Swapping side chains on a minibinder for bacterial S23 ribosomal protein

One arginine stood out on the target, the bacterial S23 ribosomal protein. In the starting complex with a 93-residue minibinder, it lay against three of the binder's aromatic side chains and paired its charge with an aspartate.

The target sequence: MVENKFNFEDLRVYQLVLELVDRIYELTKNWPREEVFGLTNQLRRAIVSILLNIAEGSSRTKKDFKHFLDLARGSLYECIACLQVALNQKYLSREEYQELYSRLQTVSKMISALKRSIK

The starting binder: SPEVDLEELGLSPDLYAQYSFMQDEMRKDAKKGEIFNVFVRWAVARRDGDPEGIAAADRGFAGFTPEEIEAFYDAMLPILKEAHRRMKAAAAQ

Backbone model:
Amino acid sequence: MVENKFNFEDLRVYQLVLELVDRIYELTKNWPREEVFGLTNQLRRAIVSILLNIAEGSSRTKKDFKHFLDLARGSLYECIACLQVALNQKYLSREEYQELYSRLQTVSKMISALKRSIK
Amino acid sequence: SPEVDLEELGLSPDLYAQYSFMQDEMRKDAKKGEIFNVFVRWAVARRDGDPEGIAAADRGFAGFTPEEIEAFYDAMLPILKEAHRRMKAAAAQ
Repeated sequence: MVENKFNFEDLRVYQLVLELVDRIYELTKNWPREEVFGLTNQLRRAIVSILLNIAEGSSRTKKDFKHFLDLARGSLYECIACLQVALNQKYLSREEYQELYSRLQTVSKMISALKRSIK
Repeated sequence: SPEVDLEELGLSPDLYAQYSFMQDEMRKDAKKGEIFNVFVRWAVARRDGDPEGIAAADRGFAGFTPEEIEAFYDAMLPILKEAHRRMKAAAAQ
């Protein structure tokens, strides 16, 4: 039996990212259709990748979990980069960008806290 | 359609359960099932730092219409949420 169990903090950050998936999905529905294979696809995959990396790491050894949390942070930075491009293209309002940036920053802090709590 | 073998990837039980549930739901529509397989191949290639695999997945996505891709994402969201609810329910047992 694997000694690692569901970490309550892991479930919280996972839920927060799920909410961000909802929000990003809603916002990107109105982006230009030519972006469906470009920026929209890249951003949607990146936000879901955060979930996948957290889930993958959560039942592994402590060393592996830290590694997957690093991968999740990389995906988080990709989300921010996509949002910056979307802001420059005026697909997003400044207010929408600030909302998403703030929520992603919260997730980033939670990933850091999780990583620090491992041993 | 060819599916990622979760045991070959060394995935956590949670991610295996998630992929299994999502694939079962997505394959109810052949097109959504095909797009989901491309999505999983992309996710694995990205995890493994495989630029050839990423490029192949990107070409795979381009083989569908924008309408098909949007329908896939419309379905994926509630399926992700249900997968999460099932994980939480299993953990509470």

That arginine was target R45, part of a mostly helical site that the binder met with four helices and a loop. All structures and binding outcomes here were computed, not measured. Each design was made from the best one so far, called the template, and compared with it.

1. R47→Y replaced an arginine in binder helix 2 that formed a salt bridge with target E56 and touched F68, close to the like charge of R60. Our calculations indicated that the swap disfavored complex formation. The tyrosine lay against target H67, F68 and L71, but the bridge was gone, as were hydrogen bonds from binder G10, S12 and D14. The ring's packing apparently could not repay those losses.

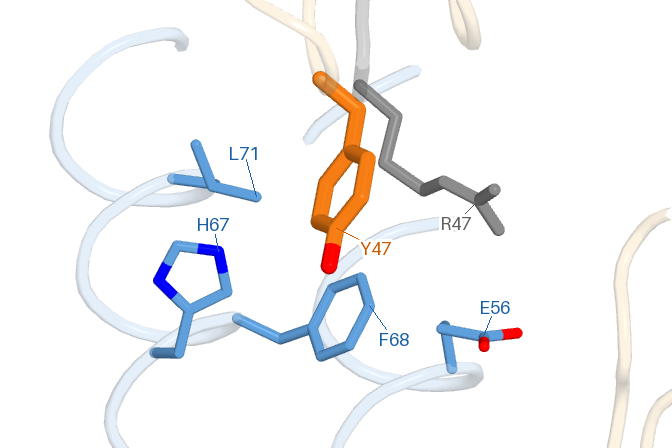
R47→Y with target E56, H67, F68 and L71, showing the old side chain in gray, the new one in orange and target residues in blue. Dashes in these pictures mark polar contacts in a single prediction; a bond that most other predictions lack is treated as absent in the text.

2. L15→E and R46→K came together. In helix 1, L15 had rested on target L52 and E56, while R46 in helix 2 had bonded to target S75 and E78. Predicted binding was impaired. The lysine kept only the E78 salt bridge, and the glutamate paired with target R60 but left L52. Placing an acid beside target E56 may have hurt, though this design could not separate the swaps.

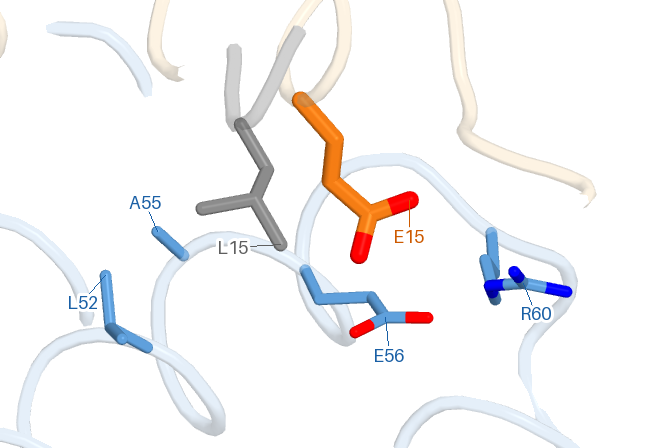
L15→E with target L52, A55, E56 and R60.

3. A62→R changed a helix 3 alanine that grazed target F37, and H84→Y a helix 4 histidine lying against target Y14, Q15 and L18. With both, affinity was expected to increase, and this design became the template. The arginine packed against F37, while the tyrosine kept the histidine's neighbors and hydrogen-bonded to target Q15 and the L11 backbone. The longer reach of either side chain could have supplied the gain.

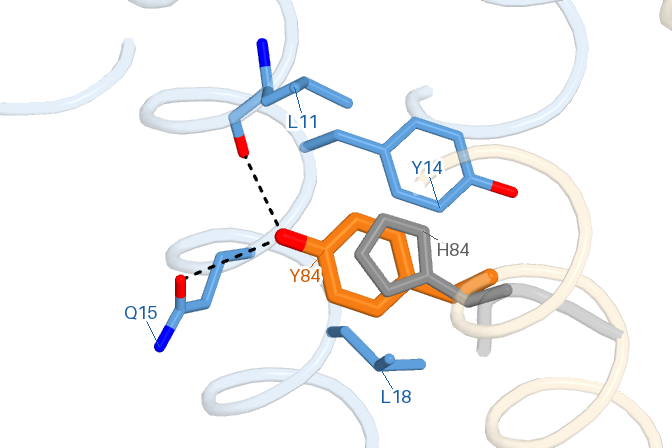
H84→Y with target L11, Y14, Q15 and L18.

4. L80→A shortened a helix 4 leucine that touched target V48. The variant's affinity was estimated to be far lower than the template's. Alanine made no lasting contact, and binder Y84 lost its hold on target Q15. The leucine probably filled a hydrophobic space that a methyl group could not.

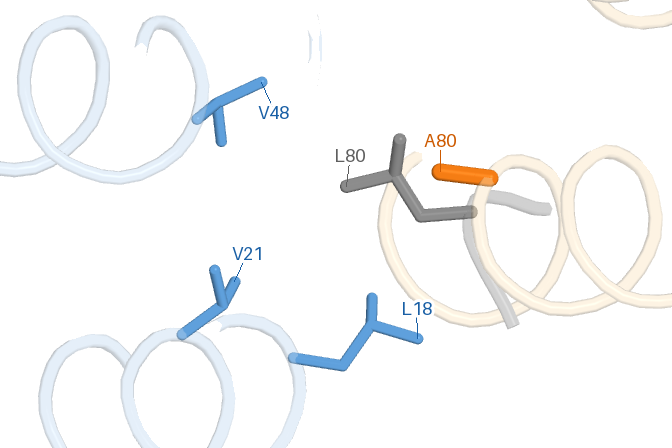
L80→A with target L18, V21 and V48.

5. P66→W and Y73→S both altered helix 4. The proline had touched target R33, V36 and F37, and the tyrosine had lain against target Y25 and R44 while hydrogen-bonding to N41. Calculations indicated that the pair strongly disfavored complex formation. Tryptophan still reached R33 and F37, but serine only brushed Y25 and R44. Losing the tyrosine seemed the likelier cause, although neither swap was tried alone.

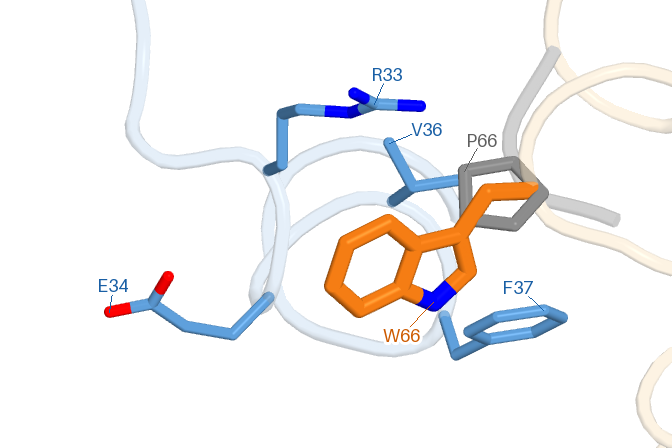
P66→W with target R33, E34, V36 and F37.

6. W42→D put an acid in place of a helix 2 tryptophan that leaned on target R45 and S49. Modelled binding was preserved, and the template stayed. Aspartate still touched R45 and formed a salt bridge with it, so charge pairing plausibly made up for the missing ring.

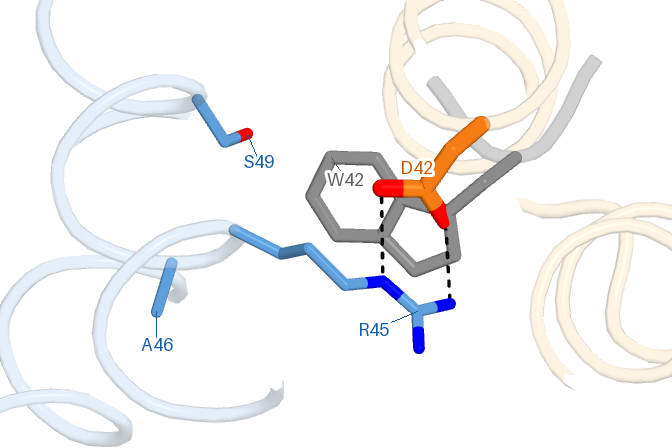
W42→D with target R45, A46 and S49.

7. K81→Y replaced a helix 4 lysine that lay along target L18 and formed a salt bridge with D22. Affinity was predicted to decrease sharply. The tyrosine left both partners, instead touching and hydrogen-bonding to target Y101, and binder R62 came away from target F37. Lysine's greasy stem and charged tip probably suited the original pair of neighbors much better.

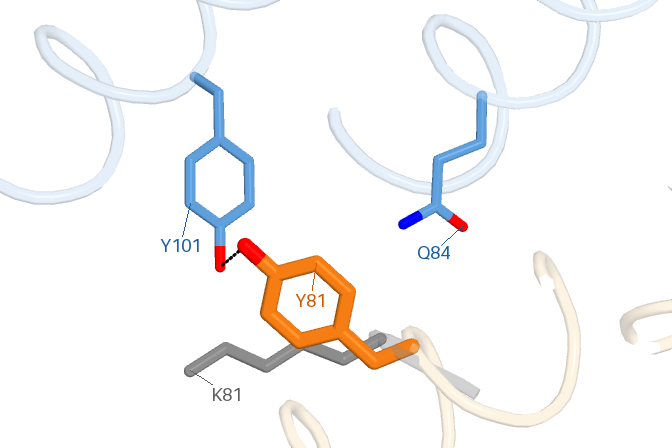
K81→Y with target Q84 and Y101, the old binder laid onto the new pose.

8. W42→D returned alongside K88→S. The tryptophan had touched target R45 and S49, while the helix 4 lysine had scarcely reached target L11. Estimated affinity was close to the template's, and neither swap was kept. Aspartate again paired with R45, and serine remained at the fringe of L11, where there was presumably little to lose.

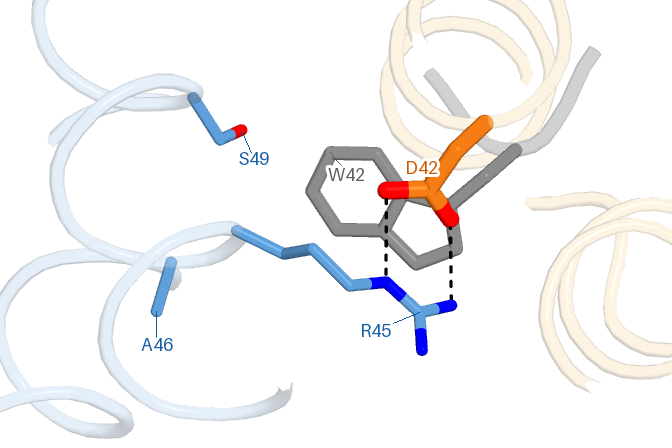
W42→D in the double swap, with target R45, A46 and S49.

9. D14→N removed the charge from a helix 1 aspartate that hydrogen-bonded to target S58 and S59. Our calculations indicated that it favored complex formation, and it joined R62 and Y84 in the template. Asparagine still bonded to both serines, reaching S59 through its own backbone, and also touched target F6. Binder S12 gained contacts with target S59 and R60. A neutral amide may have been easier to tuck beside an aromatic ring than a charge.

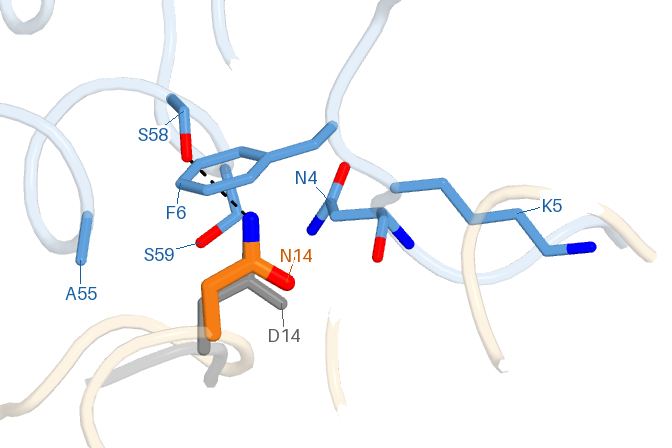
D14→N with target N4, K5, F6, A55, S58 and S59.

10. P13→S exchanged a helix 1 proline that rested on target S59. Binding was predicted to be preserved, and the template kept its proline. Serine hydrogen-bonded to S59 through both side chain and backbone, apparently an even trade for the packing.

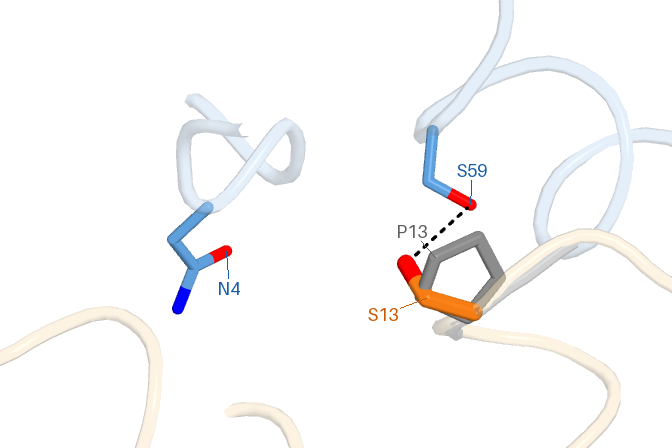
P13→S with target N4 and S59.

11. S12→K lengthened a binder loop serine that hydrogen-bonded to the backbone of target A55 and E56, bonded to S59 and touched R60. With this swap, affinity was expected to decrease. Lysine touched S59 and R60 but made none of those bonds, and binder G10, P13 and N14 also lost contacts. It was probably too long for so close a fit.

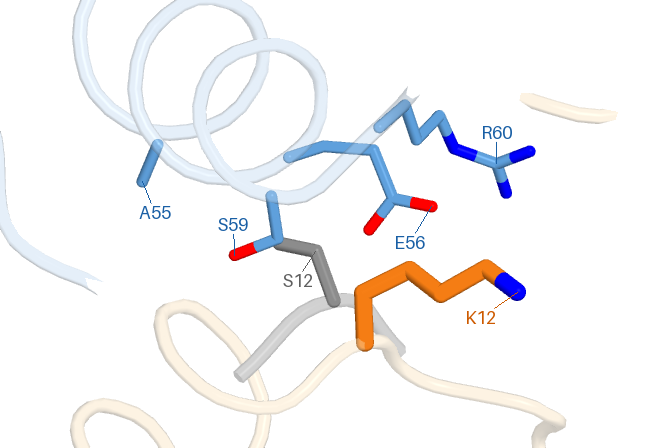
S12→K with target A55, E56, S59 and R60.

12. S12→D put a short acid in the same serine's place against target A55, E56, S59 and R60. Affinity was estimated to be lower than the template's. Aspartate kept a hydrogen bond to S59 but lost those to the target backbone, and binder N14 lost its own bonds. With both charges disfavored, the small neutral hydroxyl seemed to be what mattered.

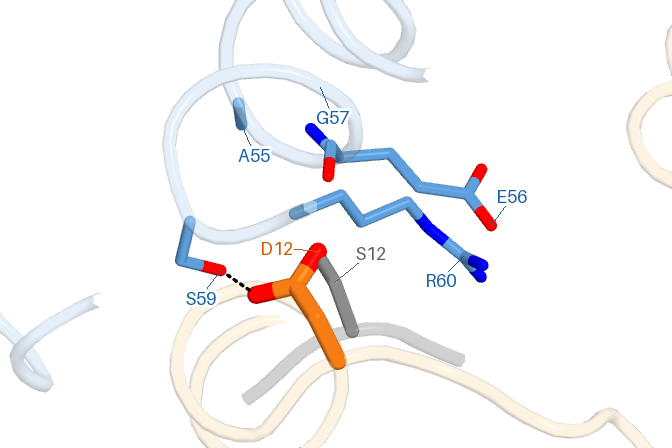
S12→D with target A55, E56, G57, S59 and R60.

13. Q93→E changed the binder's C-terminal residue, whose backbone hydrogen-bonded to target K5. Calculations indicated that it was neutral toward complex formation, and it was not carried forward. Glutamate hardly met K5 despite the opposite charge, perhaps because a chain end is too mobile to hold a salt bridge.

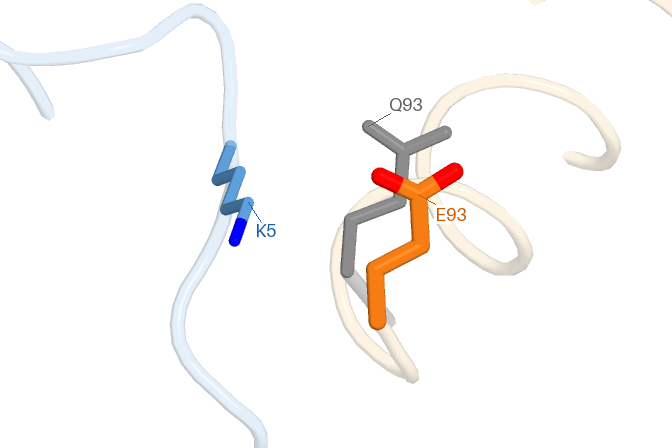
Q93→E with target K5.

14. F39→Y was paired with D74→N. The helix 2 phenylalanine had nestled against target R45, V48 and L52, and the helix 4 aspartate had formed a salt bridge with target K29. Computed binding was impaired. Tyrosine retained only L52, asparagine found no regular partner, and binder R47 lost its bridge to target E56. A hydroxyl on a hydrophobic patch, the missing charge or both could have been responsible.

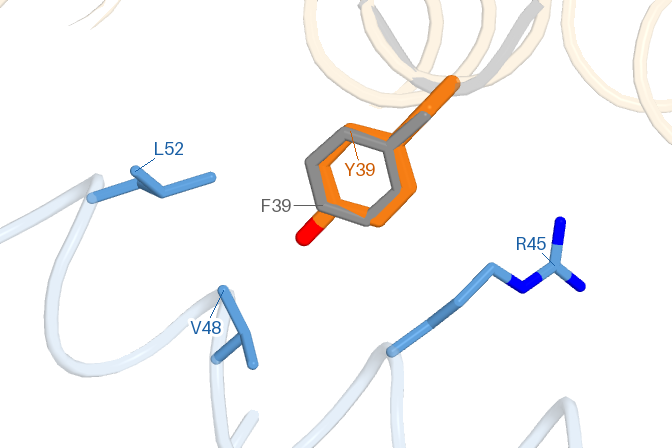
F39→Y with target R45, V48 and L52.

15. P66→E replaced the helix 4 proline, which in this template sat on target V36 and F37. Affinity was expected to stay put, and the template was unchanged. Glutamate kept both contacts and added a salt bridge with target R33. That bridge may have earned little because water competes for surface charges.

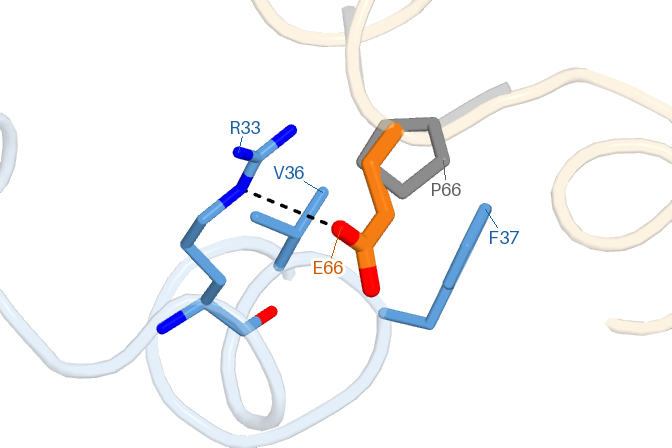
P66→E with target R33, V36 and F37.

16. P13→R revisited the helix 1 proline resting on target S59. This variant's estimated affinity was close to the template's, so proline stayed. Arginine bonded to S59 only through its backbone. Together with the serine result, this suggested that the side chain here mattered little.

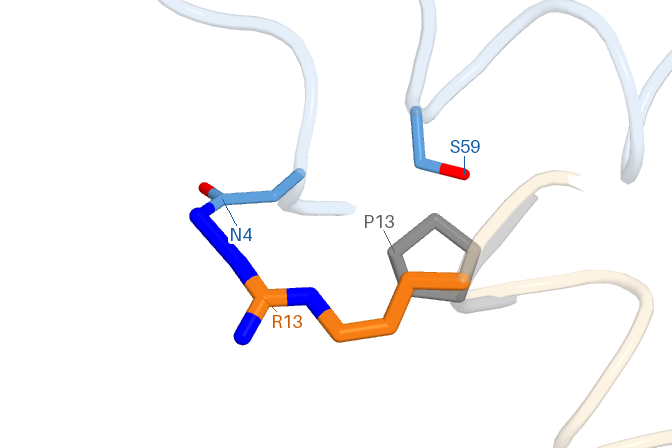
P13→R with target N4 and S59.

17. R46→K, now alone, replaced the helix 2 arginine bonded to target S75 and E78. Our calculations indicated a neutral effect on complex formation, and the swap was not kept. Lysine lost the S75 hydrogen bond but held the E78 salt bridge and touched target S49. A positive charge seemed sufficient, which pointed to L15→E as the trouble in design 2, albeit on an earlier template.

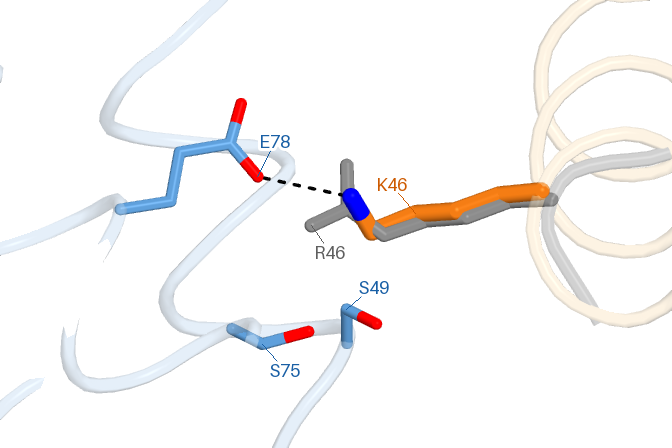
R46→K with target S49, S75 and E78.

18. Y73→K and L80→R put two positive charges on helix 4, where the tyrosine had met target Y25, N41 and R44, and the leucine target V48. Predicted binding was severely impaired. The binder could not be placed reliably, so no new contacts could explain the result. Burying charge in place of a ring and a hydrophobic side chain was a plausible cost, but each swap's share was unknown.

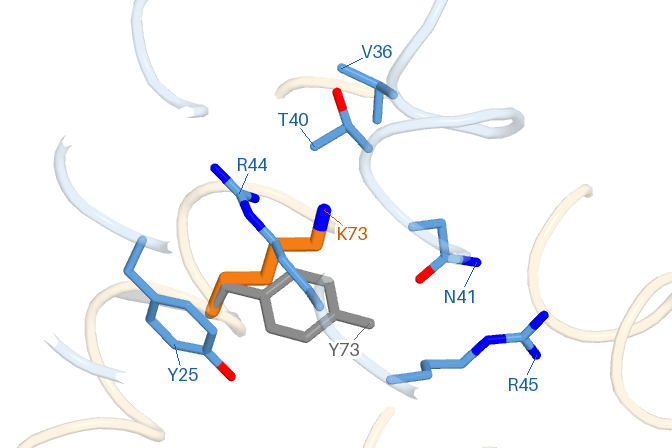
Y73→K with target Y25, V36, T40, N41, R44 and R45, the variant laid onto the template's pose.

19. Y84→R replaced the helix 4 tyrosine that covered target L11, Y14, Q15 and L18 and hydrogen-bonded to Q15. Affinity was predicted to decrease. Arginine kept only Y14 of those partners, turning to touch target E9 and bond to its backbone. A flexible, charged chain probably covered this largely hydrophobic patch less well than a ring.

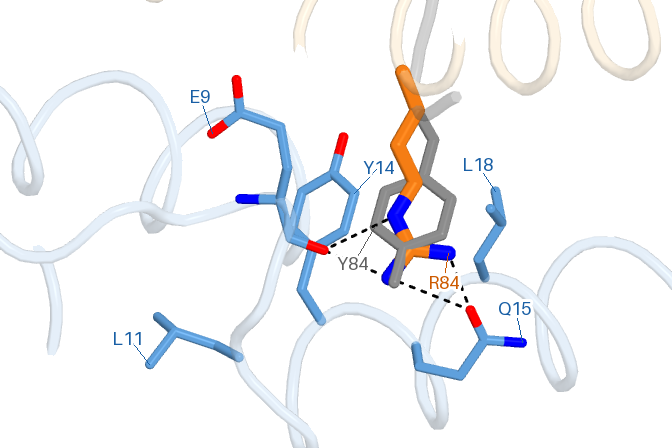
Y84→R with target E9, L11, Y14, Q15 and L18.

The best overall was design 9, carrying D14→N, A62→R and H84→Y. Its predicted binding was far better than the starting binder's, and its interface was modelled with confidence.

Its sequence: SPEVDLEELGLSPNLYAQYSFMQDEMRKDAKKGEIFNVFVRWAVARRDGDPEGIAAADRGFRGFTPEEIEAFYDAMLPILKEAYRRMKAAAAQ

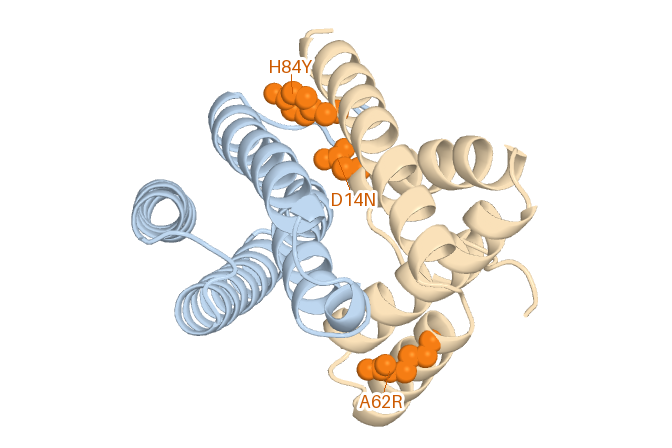
The whole final complex, with the target in pale blue, the binder in pale orange and the side chains that differ from the start as orange spheres.

The predictions favored a binder whose helix 4 lay closely along the target. That meant a leucine at position 80 against target V48, a lysine at 81 spanning target L18 and D22, and a tyrosine at 84 over target L11, Y14, Q15 and L18. Shrinking L80 or making K81 aromatic carried large predicted costs. Binder Y73 also looked important, though the evidence for it, as for F39, R62 and D74, came only from paired swaps.

Around target A55 to R60, the predictions favored small, neutral hydrogen bonders: serine at binder position 12 and asparagine at 14. They also preferred binder R47, paired with target E56, to a tyrosine. Charge of either sign at binder position 12 was best avoided, as probably was an acid in place of L15.

Elsewhere the predictions left room. Target R45 accepted either tryptophan or aspartate at binder position 42, target E78 accepted arginine or lysine at binder position 46, and the single swaps at binder positions 13, 66 and 93 made little difference.